Researcher: The target is a tail fiber assembly protein, with the sequence: MAIYFKDGFYHDDFGGFVPKGAVEISEEKYVELLEGQAKGKQIIGDSTGNPVLVEPQPSPAHELKEGEWIISPSKLTALLNEQRAAVWEKIKQNGTIIYAVACM

The starting nanobody, numbered sequentially along its chain, is: QVQLQESGGGLVQAGGSLRLSCAASGNISSFLFIGWYRQAPGKEREFVAGIVLTKTYYADSVKGRFTISRDNAKNTVYLQMNSLKPEDTAVYYCAADVPGEAASYWGQGTQVTVSS

In silico complex, binder last:
């Protein structure tokens, strides 16, 4: 009984479909991958198409390239703009609070 | 699209037993994987037991105490939990993998609490 990987998992039992170029793995390897995924790791294909575990996304500014998390400049800019907006909202709230106290 | 619903959780004394059920909306005989995970407060979620194709797999911590089974006619998977320990206290999740889909389907979880 065999399990195959190509952007997802498949089996060939009972006439099941397996895409061309899928890599065969053992059931024991599949369970190992499930155990890692349960702990928050991600399953990706390596350069030969074999499924491997990688650490979860380190931040919203990261994107996955060839098995490595790399900072995306556009996502980093978006994240920084969100943080700046959140700080600005807090400054406006504090200003409102200060004004309300002064009027008491 | 697969929906999973757990039931059978509750409070039990150490040494006792519980039986969890997971009802699936899909045909479970076609699933690559269906099984159970658990997560205790402040801990990582962990694999408990599962059926991969036709074979059963268990985490070392539950071997000999827990038994997974399925009823394909009812689209239901069961987890019989015997000799329960306080360390088994957790939210238990049913999960399934469908061939060709990268993301797993998850139930909402059922609380199991084992008092000493």
């Amino acid at each position: 009984m065999a399990i195959y990987f190509k952007d997802g998992f498949y089996h060939d039992d009972f006439g099941g479909f397996v895409p061309k170029g899928a890599v065969e793995i053992s059931e024991e390897k599949y369970v190992e991958l499930l155990e890692g995924q349960a702990k928050g790791k991600q399953i990706i294909g390596d350069s030969t198409g074999n499924p491997v575990l990688v650490e979860p996304q380190p931040s919203p500014a990261h994107e996955l390239k060839e098995g490595e998390w790399i900072i995306s400049p556009s996502k980093l800019t978006a994240l920084l703009n969100e943080q700046r907006a959140a700080v600005w909202e807090k400054i406006k709230q504090n200003g409102t609070i200060i004004y309300a106290v002064a009027c008491m | 699209q697969v929906q999973l619903q757990e039931s059978g959780g509750g409070l039990v004394q150490a040494g006792g037993s519980l039986r969890l059920s997971c009802a699936a909306s899909g045909n479970i005989s076609s699933f690559l994987f269906i099984g159970w995970y658990r997560q205790a407060p402040g801990k990582e979620r962990e694999f408990v037991a599962g059926i991969v194709l036709t074979k059963t797999y268990y985490a070392d911590s539950v071997k000999g105490r827990f038994t997974i089974s399925r009823d394909n006619a009812k689209n239901t998977v069961y987890l019989q939990m015997n000799s329960l320990k306080p360390e088994d206290t957790a939210v238990y999740y049913c999960a399934a993998d469908v061939p060709g889909e990268a993301a797993s389907y998850w139930g909402q979880g059922t609380q199991v609490t084992v008092s000493s």

Modeller: The structures and binding effects, however plausible, are all computed rather than measured.

Researcher: The first round changes the binder's L to F at position 32, L to V at 53, K to S at 55 and P to R at 99. L32 rests against target I3, F9, H11 and Y30, and L53 against target M1 and H11, while the others only graze the surface. Do these mutations leave predicted binding intact?

Modeller: No, they impair it, so the starting design stays. The variant cannot be placed reliably on the target, and no single mutation can be blamed.

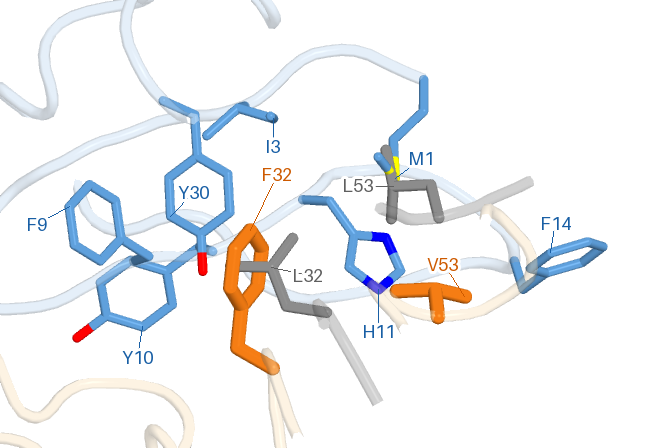
Binder L to F at 32 and L to V at 53, with old side chains gray, new ones orange and target residues, including I3, H11 and Y30, blue. The close-ups each come from a single predicted structure, whose polar contacts are dashed; a bond that most other predictions lack is treated as absent in the text.

Researcher: Binder S104, in CDR3, just brushes target Q37. Does S to G at position 104 reduce the predicted affinity?

Modeller: Yes, it reduces it. No dependable pose shows why, though glycine may make the loop too flexible.

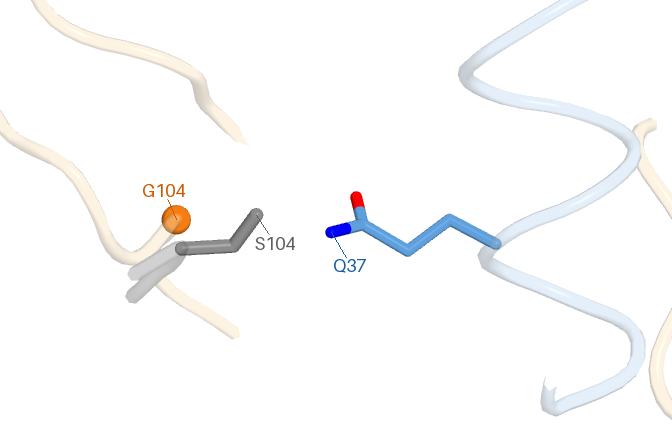
Binder S to G at 104, beside target Q37.

Researcher: Suppose the binder had L to F at position 32, F to W at 33, G to P at 100 and S to D at 104. L32 and S104 sit as before, F33 lies against target Y30 and L34, and G100 hydrogen-bonds backbone to backbone with target F9. Would it become a poorer binder?

Modeller: Yes, a far poorer one by prediction, with no trustworthy pose. Proline lacks a backbone NH and the larger rings may crowd the interface, but these effects cannot be separated.

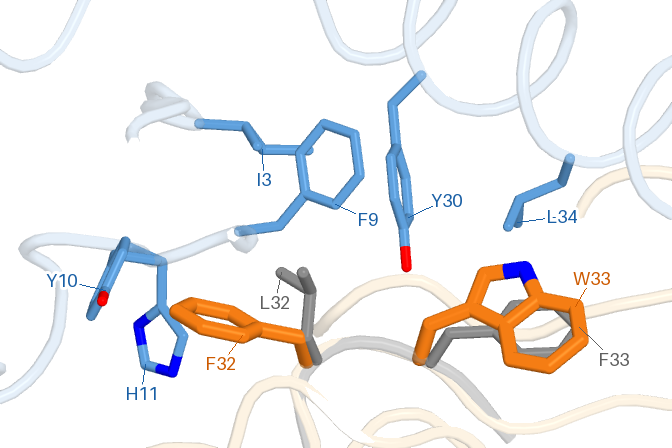
Binder L to F at 32 and F to W at 33, laid onto the earlier pose near target F9, Y30 and L34.

Researcher: In CDR2, binder Y57 hydrogen-bonds to target E27 and leans on target V31. Does Y to R at position 57 leave binding intact?

Modeller: Yes, and it is predicted to improve it, making this the best design so far. R57 keeps the V31 contact, and binder K55 gains a salt bridge to target E27. Other contacts shift, with binder F33 and D97 letting go of target Y30. Positive charge probably suits this helix, which carries target E27 and E28.

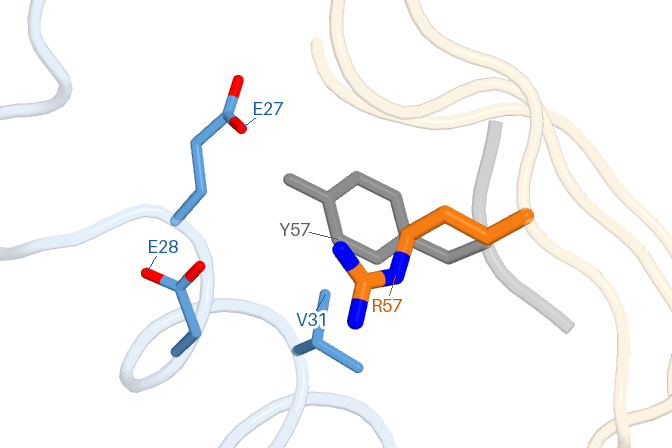
Binder Y to R at 57, with target E27, E28 and V31.

Researcher: On top of R57 come T to K at position 54, K to R at 55, E to F at 101 and A to N at 103. K55 has that salt bridge. T54 now only skims target M1 and F14, as E101 does target G8 and F9, and A103 target Q37. Do these reduce affinity?

Modeller: No, they raise the predicted affinity, and all are carried forward into the best design so far. K54 lies along target M1 and F14 and forms a salt bridge with target D13, while R55 keeps the bridge to E27. F101 pairs its backbone with that of target F9, and both N103 and binder S104 hydrogen-bond to target Q37. Better charge matching and added hydrogen bonds may both help, but no mutation is isolated.

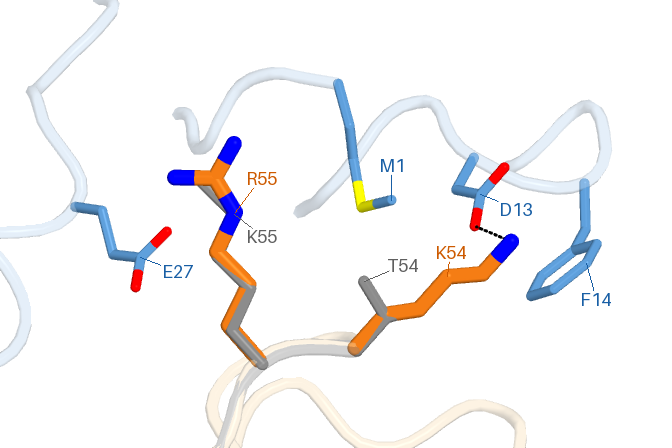
Binder T to K at 54 and K to R at 55, with target M1, D13, F14 and E27.

Researcher: Suppose we add L to Y at position 53, D to E at 97, G to S at 100 and S to G at 104. L53 touches target M1, I3 and H11, and D97 target L34. G100 bonds to target F9, and S104 to target Q37. Would this be a poorer binder?

Modeller: Yes, a much poorer one in the prediction, and its placement is uncertain. Glycine at 104 is unfavorable alone in the starting design, so it may contribute.

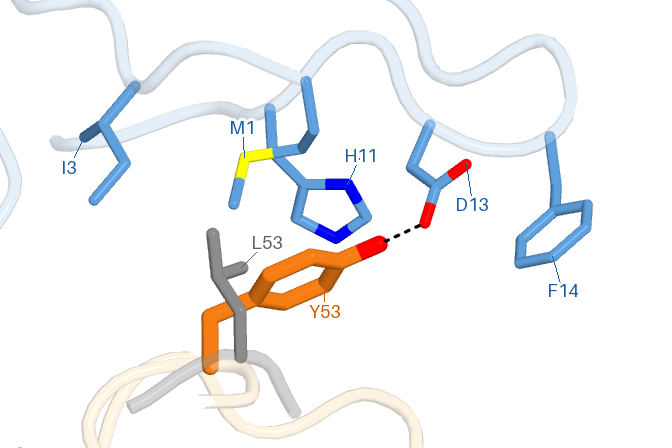
Binder L to Y at 53, near target M1, I3 and H11.

Researcher: This round has S to N at position 30, D to M at 97, F to Y at 101 and S to Y at 104. S30, in CDR1, makes a backbone hydrogen bond with target H11, and the others meet target L34, F9 and Q37 respectively. Is binding left intact?

Modeller: No, modelled binding is impaired. M97 moves against target F9, Y101 keeps its backbone pairing, and Y104 reaches target L34 but holds Q37 only by a backbone bond. N30 has no lasting contact, so lost hydrogen bonds may be part of the cost.

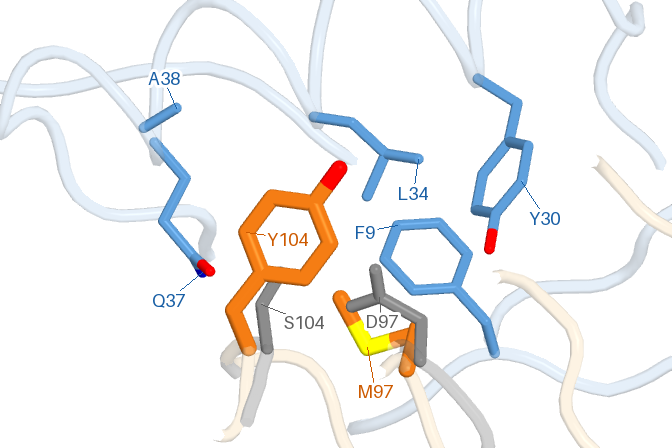
Binder S to Y at 104 and D to M at 97, with target F9, L34 and Q37.

Researcher: Binder A102 has a backbone hydrogen bond with target Q37. Does A to I at position 102 reduce affinity?

Modeller: No, predicted affinity stays about as it is, and alanine is retained. Isoleucine keeps the bond and reaches target F5 and I43, but extra nonpolar contact there apparently adds little.

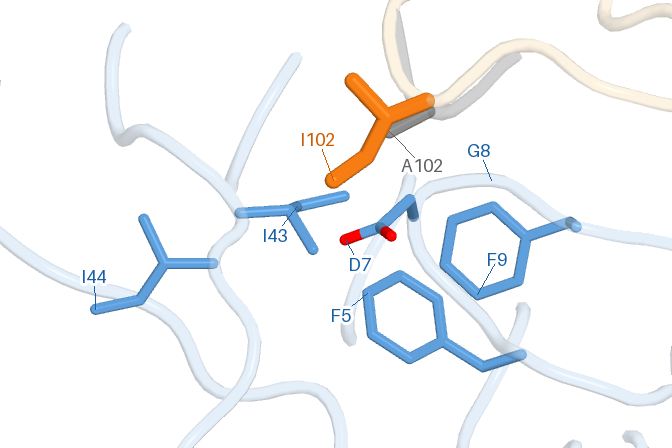
Binder A to I at 102, near target F5, F9 and I43.

Researcher: Imagine V to A at position 52, R to K at 55, F to L at 101 and N to I at 103. V52 sits against target E27 and Y30, while the others bond to target E27, F9 and Q37 respectively. Would the binder be poorer?

Modeller: Yes, it is predicted to be far poorer, with no reliable pose. Alanine offers less packing and isoleucine cannot make asparagine's side-chain hydrogen bond, though either explanation is conjecture.

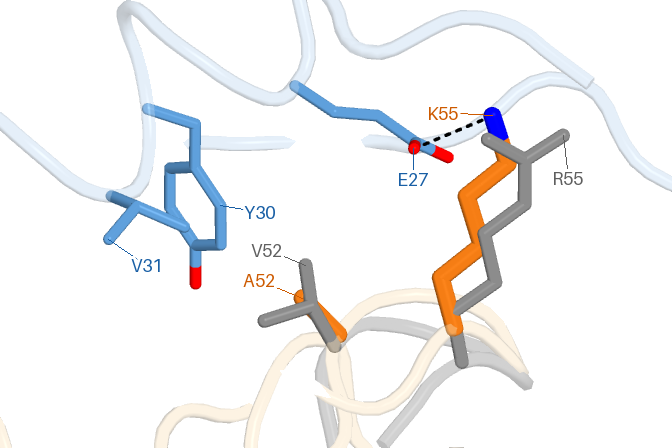
Binder V to A at 52 and R to K at 55, with target E27, Y30 and V31.

Researcher: Binder V98 hardly reaches target F9. Does V to L at position 98 leave binding intact?

Modeller: No, it weakens predicted binding. Leucine is just as peripheral. Elsewhere, binder L32 loses target I3, while binder R45 gains target A38 and binder D97 bonds to target Y30. These contacts do not clearly explain the result.

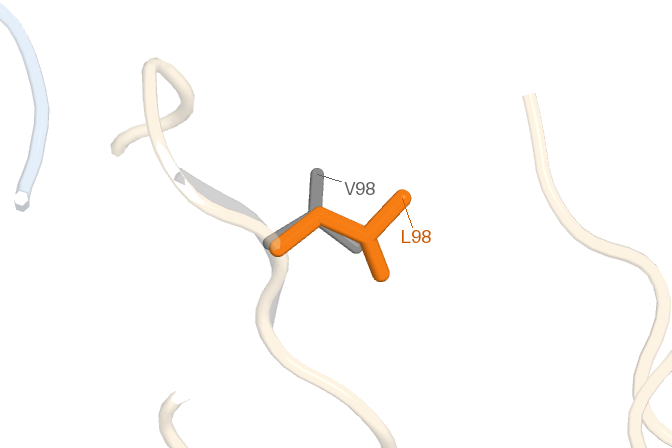
Binder V to L at 98, with no target residue close enough to draw.

Researcher: Take R to Y at position 57, D to N at 97, F to A at 101 and N to Q at 103. In the best design so far, R57 forms a salt bridge with target E28 and touches target V31. The others meet target L34, F9 and Q37. Does affinity fall?

Modeller: Yes, the computed affinity falls. Y57 hydrogen-bonds to target E27, N97 to target Y30, and Q103 to target Q37 and the I43 backbone, while A101 keeps its backbone pairing. The new bonds may fail to repay the lost salt bridge, which fits the earlier preference for arginine at 57.

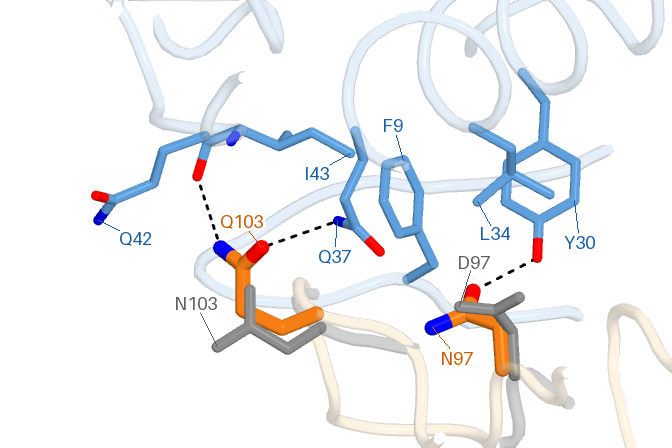
Binder D to N at 97 and N to Q at 103, with target Y30, L34, Q37 and I43.

Researcher: Suppose S to I at position 29, S to N at 30, L to I at 32 and F to I at 101 were present. S29 has no stable partner, S30 and F101 make backbone bonds to target H11 and F9, and L32 nestles among target I3, F9, Y10, H11 and Y30. Would it bind more poorly?

Modeller: Yes, that is the prediction. The backbone bonds survive and I29 stays clear of the target, but I32 misses target I3. Branching closer to the backbone may fit less well at 32, though this round cannot single that out.

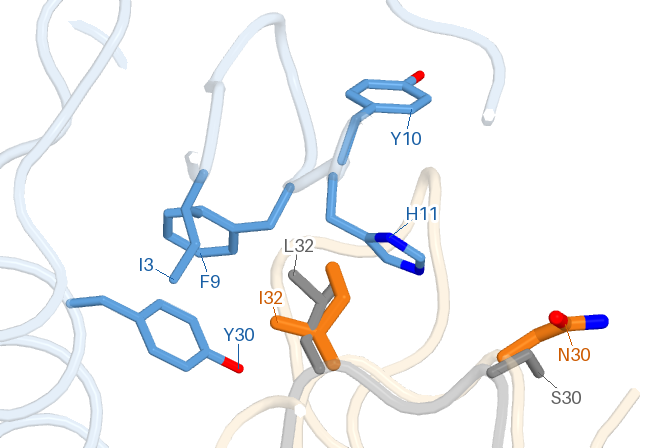
Binder L to I at 32 and S to N at 30, with target I3, F9, Y10, H11 and Y30.

Researcher: Binder S104 holds target Q37 through backbone and side-chain hydrogen bonds. Does S to M at position 104 leave binding intact?

Modeller: Yes, predicted binding is essentially untouched, and serine stays. Methionine keeps the backbone bond and settles against target L34, perhaps offsetting the lost side-chain bond.

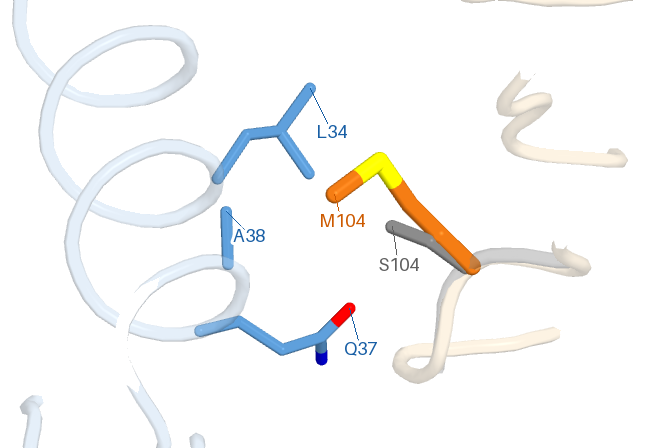
Binder S to M at 104, with target L34, Q37 and A38.

Researcher: Now take S to D at position 29, R to F at 55, R to Y at 57 and S to F at 104. S29 is free, the arginines pair with target E27 and E28, and S104 bonds to target Q37. Do these reduce affinity?

Modeller: Yes, predicted affinity drops sharply. The binder is modelled at another site, with F55 against target R84 and M104, Y57 against target W88 and A102, and F104 against target K90, I91 and N94. Removing both arginines plausibly weakens its hold on the original site.

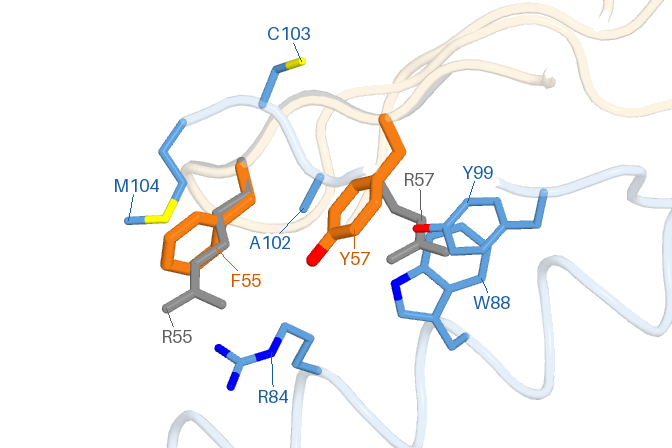
Binder R to Y at 57 and R to F at 55, with the old binder laid onto the new pose near target R84, W88, A102 and M104.

Researcher: Suppose the binder carried L to M at position 32, V to M at 98, A to F at 102 and N to S at 103. L32 occupies its largely aromatic patch, V98 grazes target F9, and the others bond to target Q37. Would it become poorer?

Modeller: Yes, far poorer as modelled. The methionines keep the old contacts and F102 adds target F5, D7 and I43, but S103 scarcely reaches Q37. Binder S30 and R57 also lose their bonds to target H11 and E28. The polar losses may outweigh the added packing.

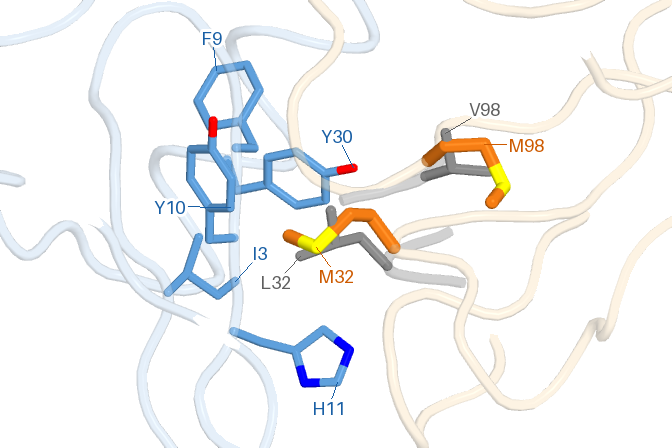
Binder L to M at 32 and V to M at 98, with target I3, F9, Y10, H11 and Y30.

Researcher: With binder L32 among target I3, F9, Y10, H11 and Y30, does L to V at position 32 alone leave binding intact?

Modeller: No, it severely impairs predicted binding. Valine no longer reaches target H11, and among other shifts, binder F47 loses target E35 and binder R57 its salt bridge. Leucine's length and shape probably help seat the whole binder.

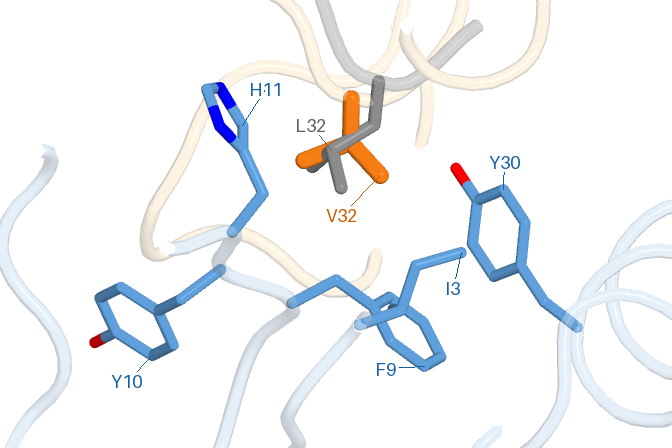
Binder L to V at 32, with target I3, F9, Y10, H11 and Y30.

Researcher: Does S to N at position 104, replacing the serine bonded to target Q37, reduce affinity?

Modeller: Yes, it is expected to. Asparagine keeps those bonds and also presses against Q37, so local contacts don't explain it. It may nudge the binder, whose L32, F47 and R57 lose their links to target I3, E35 and E28.

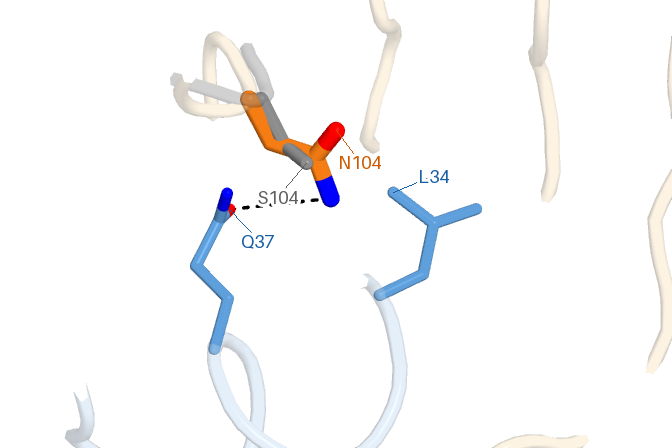
Binder S to N at 104, with target L34 and Q37.

Researcher: Binder G100 pairs its backbone with that of target F9. Suppose G to F at position 100 were present. Would this be a poorer binder?

Modeller: Yes, a far poorer one is predicted, with no convincing pose. There may be no room for a ring so near the target strand, or the loop may need a bend that glycine allows.

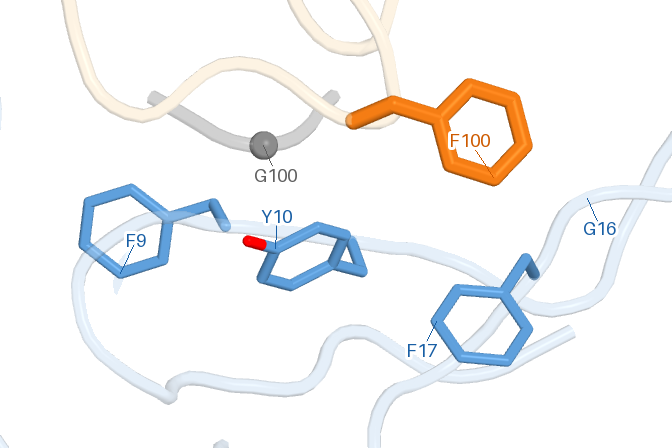
Binder G to F at 100, with target F9, Y10, G16 and F17.

Researcher: Which design is best overall?

Modeller: The one from the fifth round, carrying K54, R55, R57, F101 and N103. It is predicted to bind far better than the start, with moderate confidence in its interface. Its sequence is: QVQLQESGGGLVQAGGSLRLSCAASGNISSFLFIGWYRQAPGKEREFVAGIVLKRTRYADSVKGRFTISRDNAKNTVYLQMNSLKPEDTAVYYCAADVPGFANSYWGQGTQVTVSS

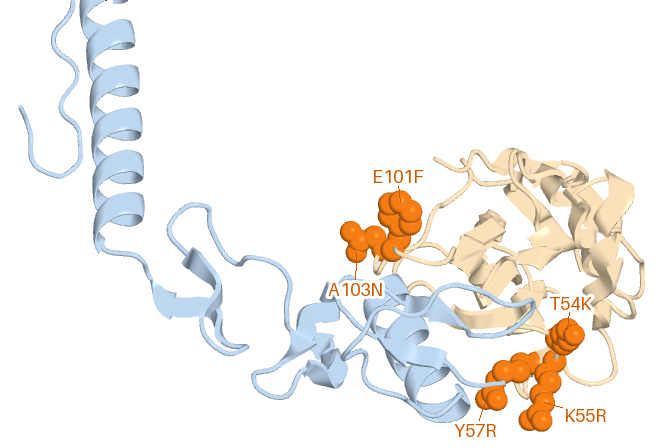
The whole final complex, with the target pale blue, the binder pale orange and side chains that differ from the start as orange spheres.

Researcher: What does this target want from a binder?

Modeller: The predictions favor leucine at binder position 32, fitted among target I3, F9, Y10, H11 and Y30. They also favor a positively charged CDR2, with K54, R55 and R57 facing target D13, E27 and E28, although only the gain from R57 is seen in isolation.

In CDR3, they favor glycine at 100, with the backbones of 100 and 101 paired to target F9, a pairing that survives several side chains at 101. Binder residues 102 to 104 hydrogen-bond to target Q37. Alanine or isoleucine serves at 102, asparagine at 103 belongs to the best design, and serine or methionine serves at 104. Binder F33, V52 and L53 add nonpolar packing, and framework Y37, E44, F47 and W106 lie along the target helix at E35, A38 and K39.

The predictions argue against valine at 32, leucine at 98, phenylalanine at 100, glycine or asparagine at 104, and trading the CDR2 arginines for aromatic rings. They favor preserving close fit, backbone pairing and matched charge over simply adding contacts.